# Design review: a minibinder against SarZ

The target was the HTH-type transcriptional regulator SarZ from the Terrabacteria group, and the starting design was a helical minibinder of 63 residues.

Target sequence: MSTAKKVINELLVEVFNHILSIEGSKLKERGVKISMNEMHVLEAIQKTDYPAMSNIARRLRVTVGTLTTSVNRLVEKGYATRKREEEDKRKVIISLTNKAREALKIHEEFHEEMLDALFEDMNLAEDEVLLQSLENLSEYFKNKY

Starting design: SLIFKIRALLSVMAAMAGDKQLAERLLRFARRKVKKAPESEKKSMEETAKEVEEYIKETFPNQ

Here is the predicted structure of the unmutated complex.
Amino acid sequence: MSTAKKVINELLVEVFNHILSIEGSKLKERGVKISMNEMHVLEAIQKTDYPAMSNIARRLRVTVGTLTTSVNRLVEKGYATRKREEEDKRKVIISLTNKAREALKIHEEFHEEMLDALFEDMNLAEDEVLLQSLENLSEYFKNKY
Amino acid sequence: SLIFKIRALLSVMAAMAGDKQLAERLLRFARRKVKKAPESEKKSMEETAKEVEEYIKETFPNQ
């Protein structure tokens, strides 16, 4: 493995772990007692138009069985509720509670703050070349990976 | 410093995508965070920035 690949891999791992650590601390400060994995499950439920277990699991790229474990904990902790759909009782719909929406607000505020800080001194609104370059970069990785 | 690490990672990704100018700009933005960092962190951050710079040079030889 080249030195450059090792450095890049270490930087990627450090960024990921650092984000998890900071957000975990902010959640704990606000009394939110769920794991980062559980937070990502809540976010997936929020972002899924029709939040049946199969659709949420597909969004998270996990099995329904794996998702069931996380949802059970979230229901027990008061962050989610289940109900069977009237038209198809095999479909279990997951709904967020107010407690979950409060937790998601903290998560969303952290990510907005992080993005604001990331772009703080880049002047994206007035630098068309920089903005276009960043968009090209995003498109490159969407198409390649 | 999280912002430094993100900018450095984005610089590497820009180089991987073939955009030398973006890679160099993002590295310069990352280095702005080094100047404002606690002194205990600056050496490690500078070492990372040097490694990113070397990656850019290796990716775009003779440019």
């Amino acid at each position: 493995m080249s030195t450059a690949k090792k450095v890049i891999n270490e930087l990627l791992v450090e960024v990921f772990n650092h984000i998890l650590s900071i957000e975990g601390s902010k959640l704990k400060e606000r009394g939110v007692k769920i794991s980062m994995n559980e937070m990502h499950v809540l976010e997936a439920i929020q972002k899924t138009d029709y939040p049946a277990m199969s659709n949420i699991a597909r969004r998270l790229r996990v099995t329904v069985g794996t998702l069931t474990t996380s949802v059970n904990r979230l229901v027990e902790k008061g962050y989610a509720t289940r109900k069977r759909e009237e038209e198809d009782k095999r479909k279990v719909i997951i709904s967020l509670t107010n407690k979950a929406r409060e937790a998601l607000k903290i998560h969303e505020e952290f990510h907005e703050e992080m993005l604001d800080a990331l772009f703080e001194d880049m002047n994206l609104a007035e630098d068309e070349v920089l903005l276009q370059s960043l968009e090209n970069l995003s498109e490159y990785f969407k198409n390649k990976y | 410093s999280l912002i430094f690490k993100i900018r450095a990672l984005l610089s590497v990704m820009a180089a991987m995508a073939g955009d030398k100018q973006l890679a160099e700009r993002l590295l310069r933005f990352a280095r702005r965070k080094v100047k404002k960092a606690p002194e205990s962190e600056k050496k490690s951050m500078e070492e990372t920035a040097k490694e990113v710079e070397e990656y850019i040079k290796e990716t775009f030889p003779n440019q």

The binder's first helix lay across a largely hydrophobic surface that included SarZ Leu11, Val15, Met114, Leu118 and Phe141. Its second helix met target Met122, Leu130 and nearby acidic residues, while its third rested near the target's N-terminus.

All structures were computed, and every shift in binding reflects a model's assessment of the predicted interface rather than a measurement. Each design was made from the template, meaning the best design up to that point.

## The first two helices

M16D replaced a first-helix methionine that lay against target Phe141. The modeled complex suggested that binding was essentially unchanged, and the template stayed. The aspartate traded that contact for a backbone hydrogen bond with target Tyr140, perhaps an even exchange.

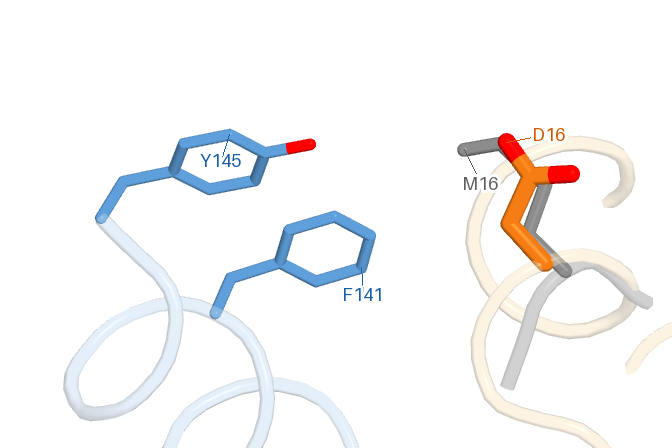
M16D near target Phe141 and Tyr145, with the old side chain in gray, the new one in orange and target residues in blue. The close-ups each come from a single predicted structure, whose polar contacts are dashed; the discussion ignores those that don't recur across predictions.

K5E/R7P altered binder Lys5, which touched target Leu11, and Arg7, which contacted target Leu118 and Met122, hydrogen-bonded to the Leu118 backbone and formed a salt bridge with Asp121. The predicted result was a large loss of binding relative to the template. Glu5 hydrogen-bonded to target His18 but sat near the like-charged Glu14, while Pro7 made no lasting contact. Lost arginine interactions, charge repulsion and proline's disruption of the helix could all have contributed.

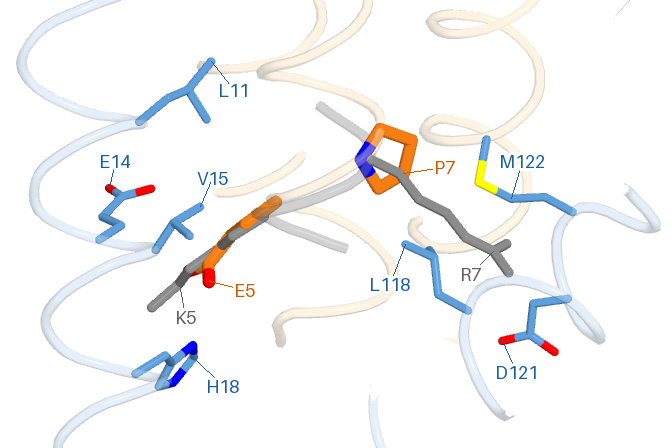
K5E/R7P with target Leu11, Glu14, His18, Leu118, Asp121 and Met122.

F29M changed a second-helix phenylalanine resting on target Asp121, Met122 and Leu130. This design's predicted binding fell far below the template's. Methionine did not reach Leu130, and binder Arg32 lost its hydrogen bond to the Asp121 backbone. The rigid ring probably both filled this patch and steadied its neighbor.

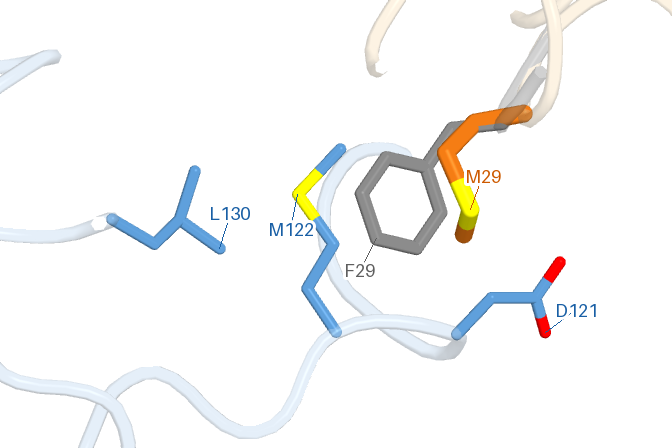
F29M with target Asp121, Met122 and Leu130.

## Along the target's N-terminal helix

Y55F removed the hydroxyl from a third-helix tyrosine that touched target Ala4 and Ile8. Following this change, predicted binding was about the same. Phenylalanine kept only the Ala4 contact, suggesting that the hydroxyl added little.

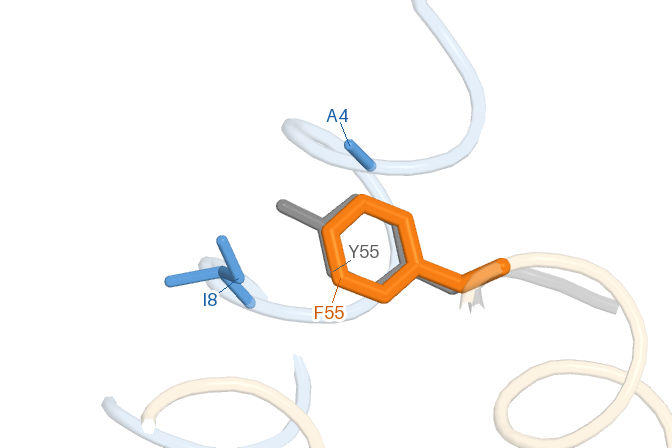
Y55F with target Ala4 and Ile8.

K5L replaced the binder lysine beside target Leu11. It appeared to have no real effect on modeled binding. Leucine leaned on target Glu14 instead, so the positive charge seemed dispensable.

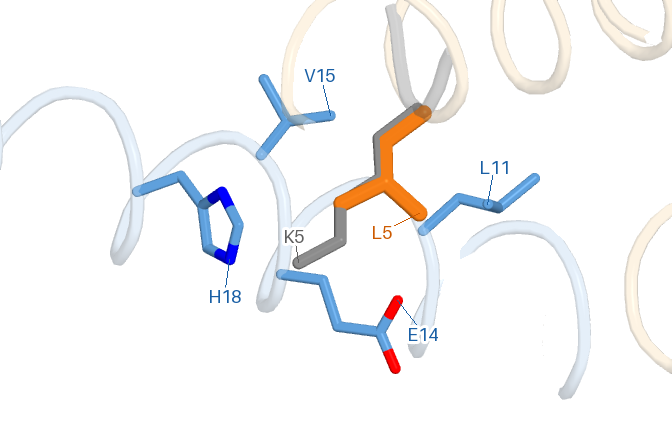
K5L with target Leu11, Glu14, Val15 and His18.

E58F changed a third-helix glutamate that had no consistent partner on the target. The modeled complex suggested binding similar to the template's. The ring reached target Met1, but a probably mobile chain end may have offered little support.

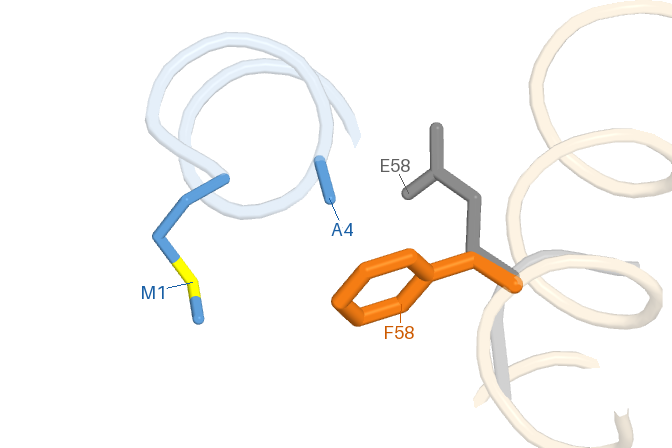
E58F with target Met1 and Ala4.

Y55R put a charged residue in place of the tyrosine over target Ala4 and Ile8. For binding, the prediction was parity with the template. Arginine lay along target Thr3, Ala4 and Val7, where its aliphatic stem may have stood in for the ring.

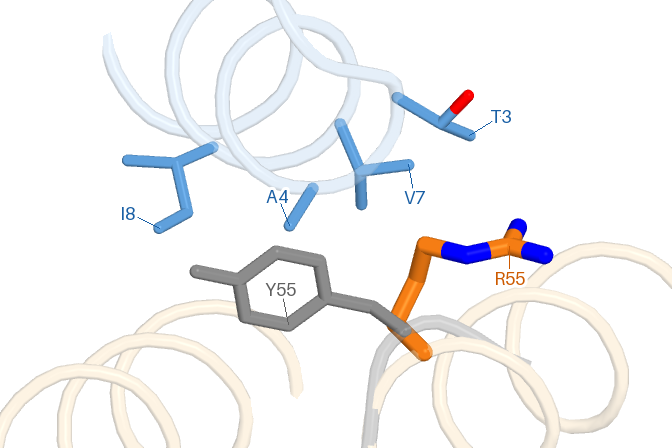
Y55R with target Thr3, Ala4, Val7 and Ile8.

E58M replaced the binder's unpartnered Glu58 with a flexible hydrophobic residue. Its computed binding paralleled the template's. Methionine also found no stable contact, which likely explained the tie. None of these changes was carried forward.

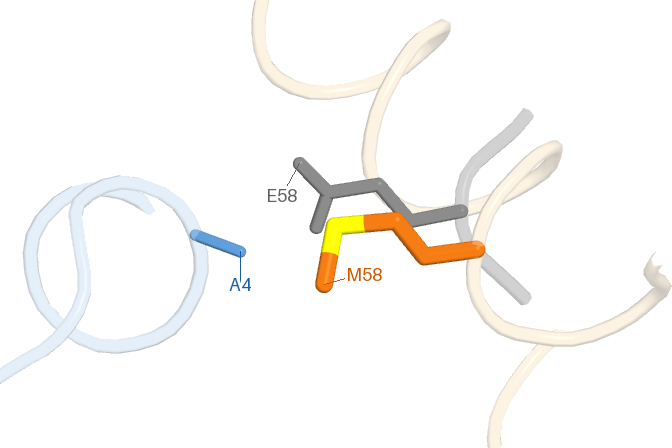
E58M with target Ala4.

## The central hydrophobic surface and its rim

I3M changed a first-helix isoleucine seated on target Ala117 and Leu118. After the change, predicted binding was essentially unaltered. Methionine kept both contacts and seemed an adequate substitute, although binder Ile6 lost touch with target Met114.

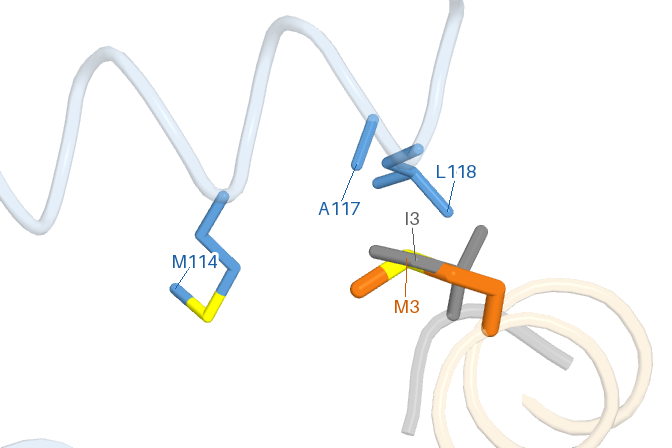
I3M with target Met114, Ala117 and Leu118.

I6M replaced the binder isoleucine set against target Val15, Met114 and Leu118. It appeared to improve modeled binding, and this design became the template. Methionine touched the same three residues, while binder Leu26 gained contacts with target Met122 and Leu134. The unbranched side chain may have let the first two helices settle more closely onto SarZ.

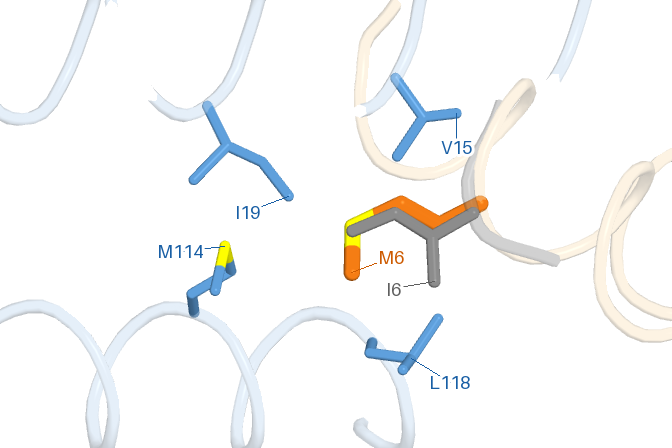
I6M with target Val15, Ile19, Met114 and Leu118.

A17W enlarged a binder alanine that touched target Tyr140. In predicted binding, this design underperformed the new template and was dropped. Tryptophan reached target Asn136, Leu137 and Tyr140, but binder Leu26 lost target Met122. Bulk at the rim may have disturbed the fit farther in.

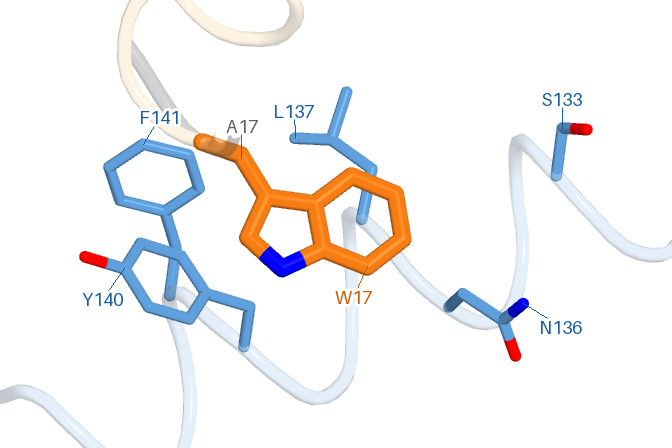
A17W with target Ser133, Asn136, Leu137, Tyr140 and Phe141.

L2I changed the binder leucine that, in this template, met target Val15, His18 and Ile19. The modeled complex suggested no real difference in binding, so leucine stayed. Isoleucine added target Ile22 and Met114, and binder Met6 reached Ile19, but binder Leu26 lost target Leu134. These shifts may have offset one another.

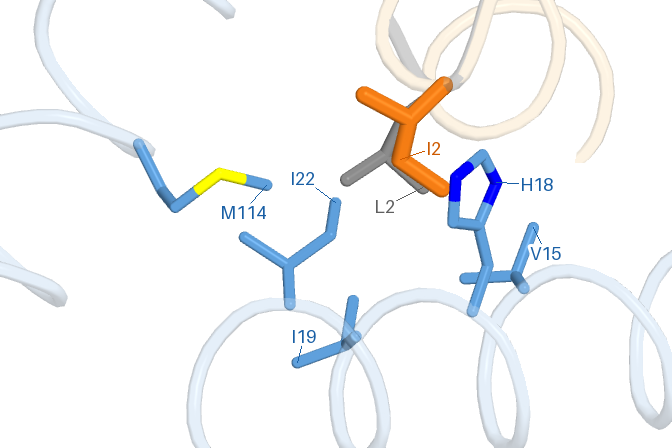
L2I with target Val15, His18, Ile19, Ile22 and Met114.

## The target's N-terminal end and Asp121

M16D/Y55A changed binder Met16, then touching target Ile8 and Phe141, and Tyr55, touching target Ala4 and Ile8. The predicted result was a gain in binding, and both changes joined I6M in the template. Asp16 contacted target Ile8 and formed a salt bridge with target Lys5, while Ala55 sat on Thr3 and Ala4. Binder Val12 gained target Ala4 and Val7, and binder Leu9 gained Ile8.

Removing the ring may have let the target's helix approach and the charges pair. M16D alone had been neutral on the starting design, but Y55A was never tried alone, so the credit belonged to the pair.

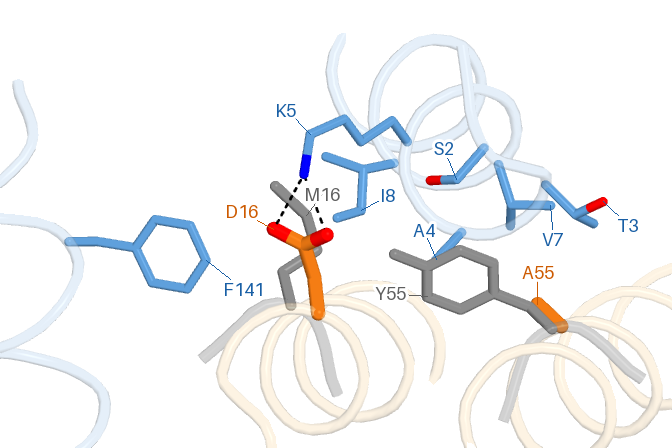
M16D/Y55A with target Thr3, Ala4, Lys5, Val7, Ile8 and Phe141.

R32K/A55Y replaced binder Arg32, which held target Asp121 by a salt bridge and a hydrogen bond to its backbone, and Ala55, which touched target Thr3 and Ala4. This design's computed binding fell short of the template's. Lys32 only grazed Asp121, Tyr55 returned to Ala4 and Ile8, and the recently gained contacts of binder Leu9 and Val12 disappeared. Either the missing guanidinium group or the restored bulk could have been responsible.

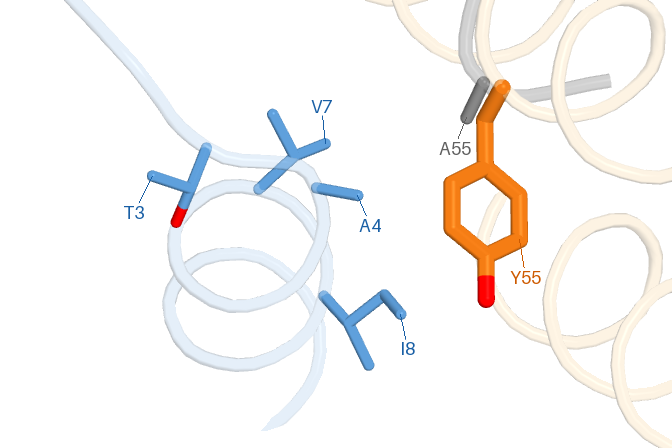
A55Y with target Thr3, Ala4, Val7 and Ile8.

V12R changed the binder valine nestled among target Ala4, Val7 and Ile8. Following this change, predicted binding was sharply reduced. Arginine kept only Ile8, binder Met13 lost that same residue, and binder Leu2 lost target Ile22 and Met114. A long, charged side chain probably could not fit this nonpolar patch without shifting the first helix.

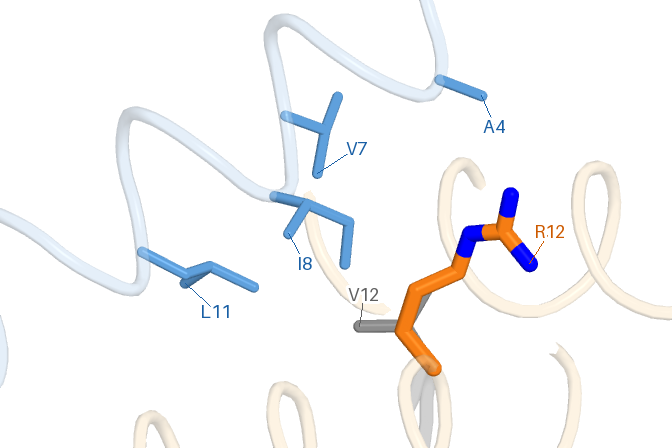
V12R with target Ala4, Val7, Ile8 and Leu11.

A8M/E58K altered binder Ala8, in marginal contact with target Leu11, and Glu58, which by now hydrogen-bonded to the side chain and backbone of target Thr3. The pair appeared to impair modeled binding and was not kept. Met8 still only brushed Leu11, and Lys58 touched Thr3 without either hydrogen bond. Binder Leu26 also lost target Leu134, and Arg32 lost its bond to the target's Asp121 backbone. Losing the Thr3 bonds was a plausible cause, though neither change was tried alone.

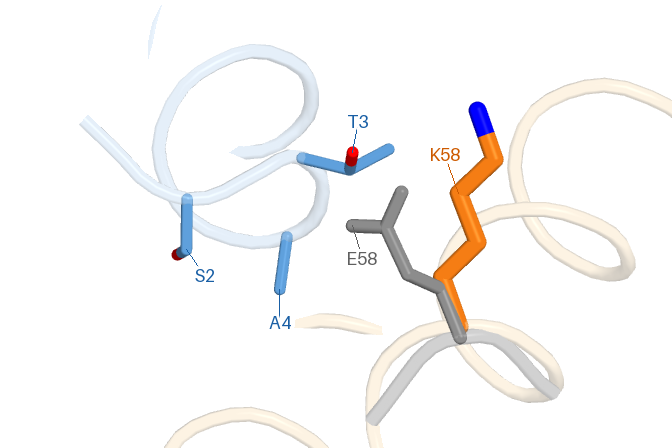
E58K with target Ser2, Thr3 and Ala4.

## The whole interface

The best design overall was I6M/M16D/Y55A. Its predicted binding was far better than the starting design's, and its interface was modeled with confidence.

Final design: SLIFKMRALLSVMAADAGDKQLAERLLRFARRKVKKAPESEKKSMEETAKEVEEAIKETFPNQ

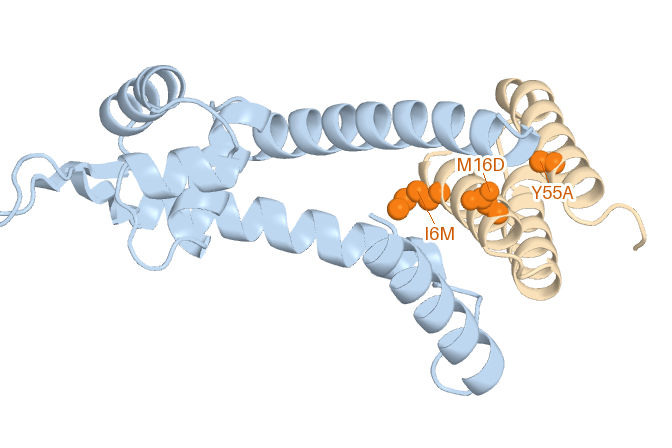
The final complex, with SarZ in pale blue, the binder in pale orange and the side chains that differ from the start as orange spheres.

The predictions favored a hydrophobic first-helix face at binder positions 2, 3, 6, 9, 12 and 13, with methionine at 6 and a compact valine at 12. On the second helix they favored an aromatic Phe29 beside Leu22 and Leu26. Polar partners bordered this core: binder Arg7 and Arg32 with target Asp121, and binder Arg25 with target Asp127. At the target's N-terminal end, they favored binder Asp16 facing Lys5 together with a small residue at 55, with Glu58 hydrogen-bonding to target Thr3.

Conservative changes at binder positions 2 and 3 were tolerated, as was leucine at 5. The predictions disfavored arginine at 12, methionine at 29 and, less strongly, tryptophan at 17. On the less certain evidence of paired changes, they also argued against proline in the first helix and against giving up the polar contacts of Arg7, Arg32 or Glu58.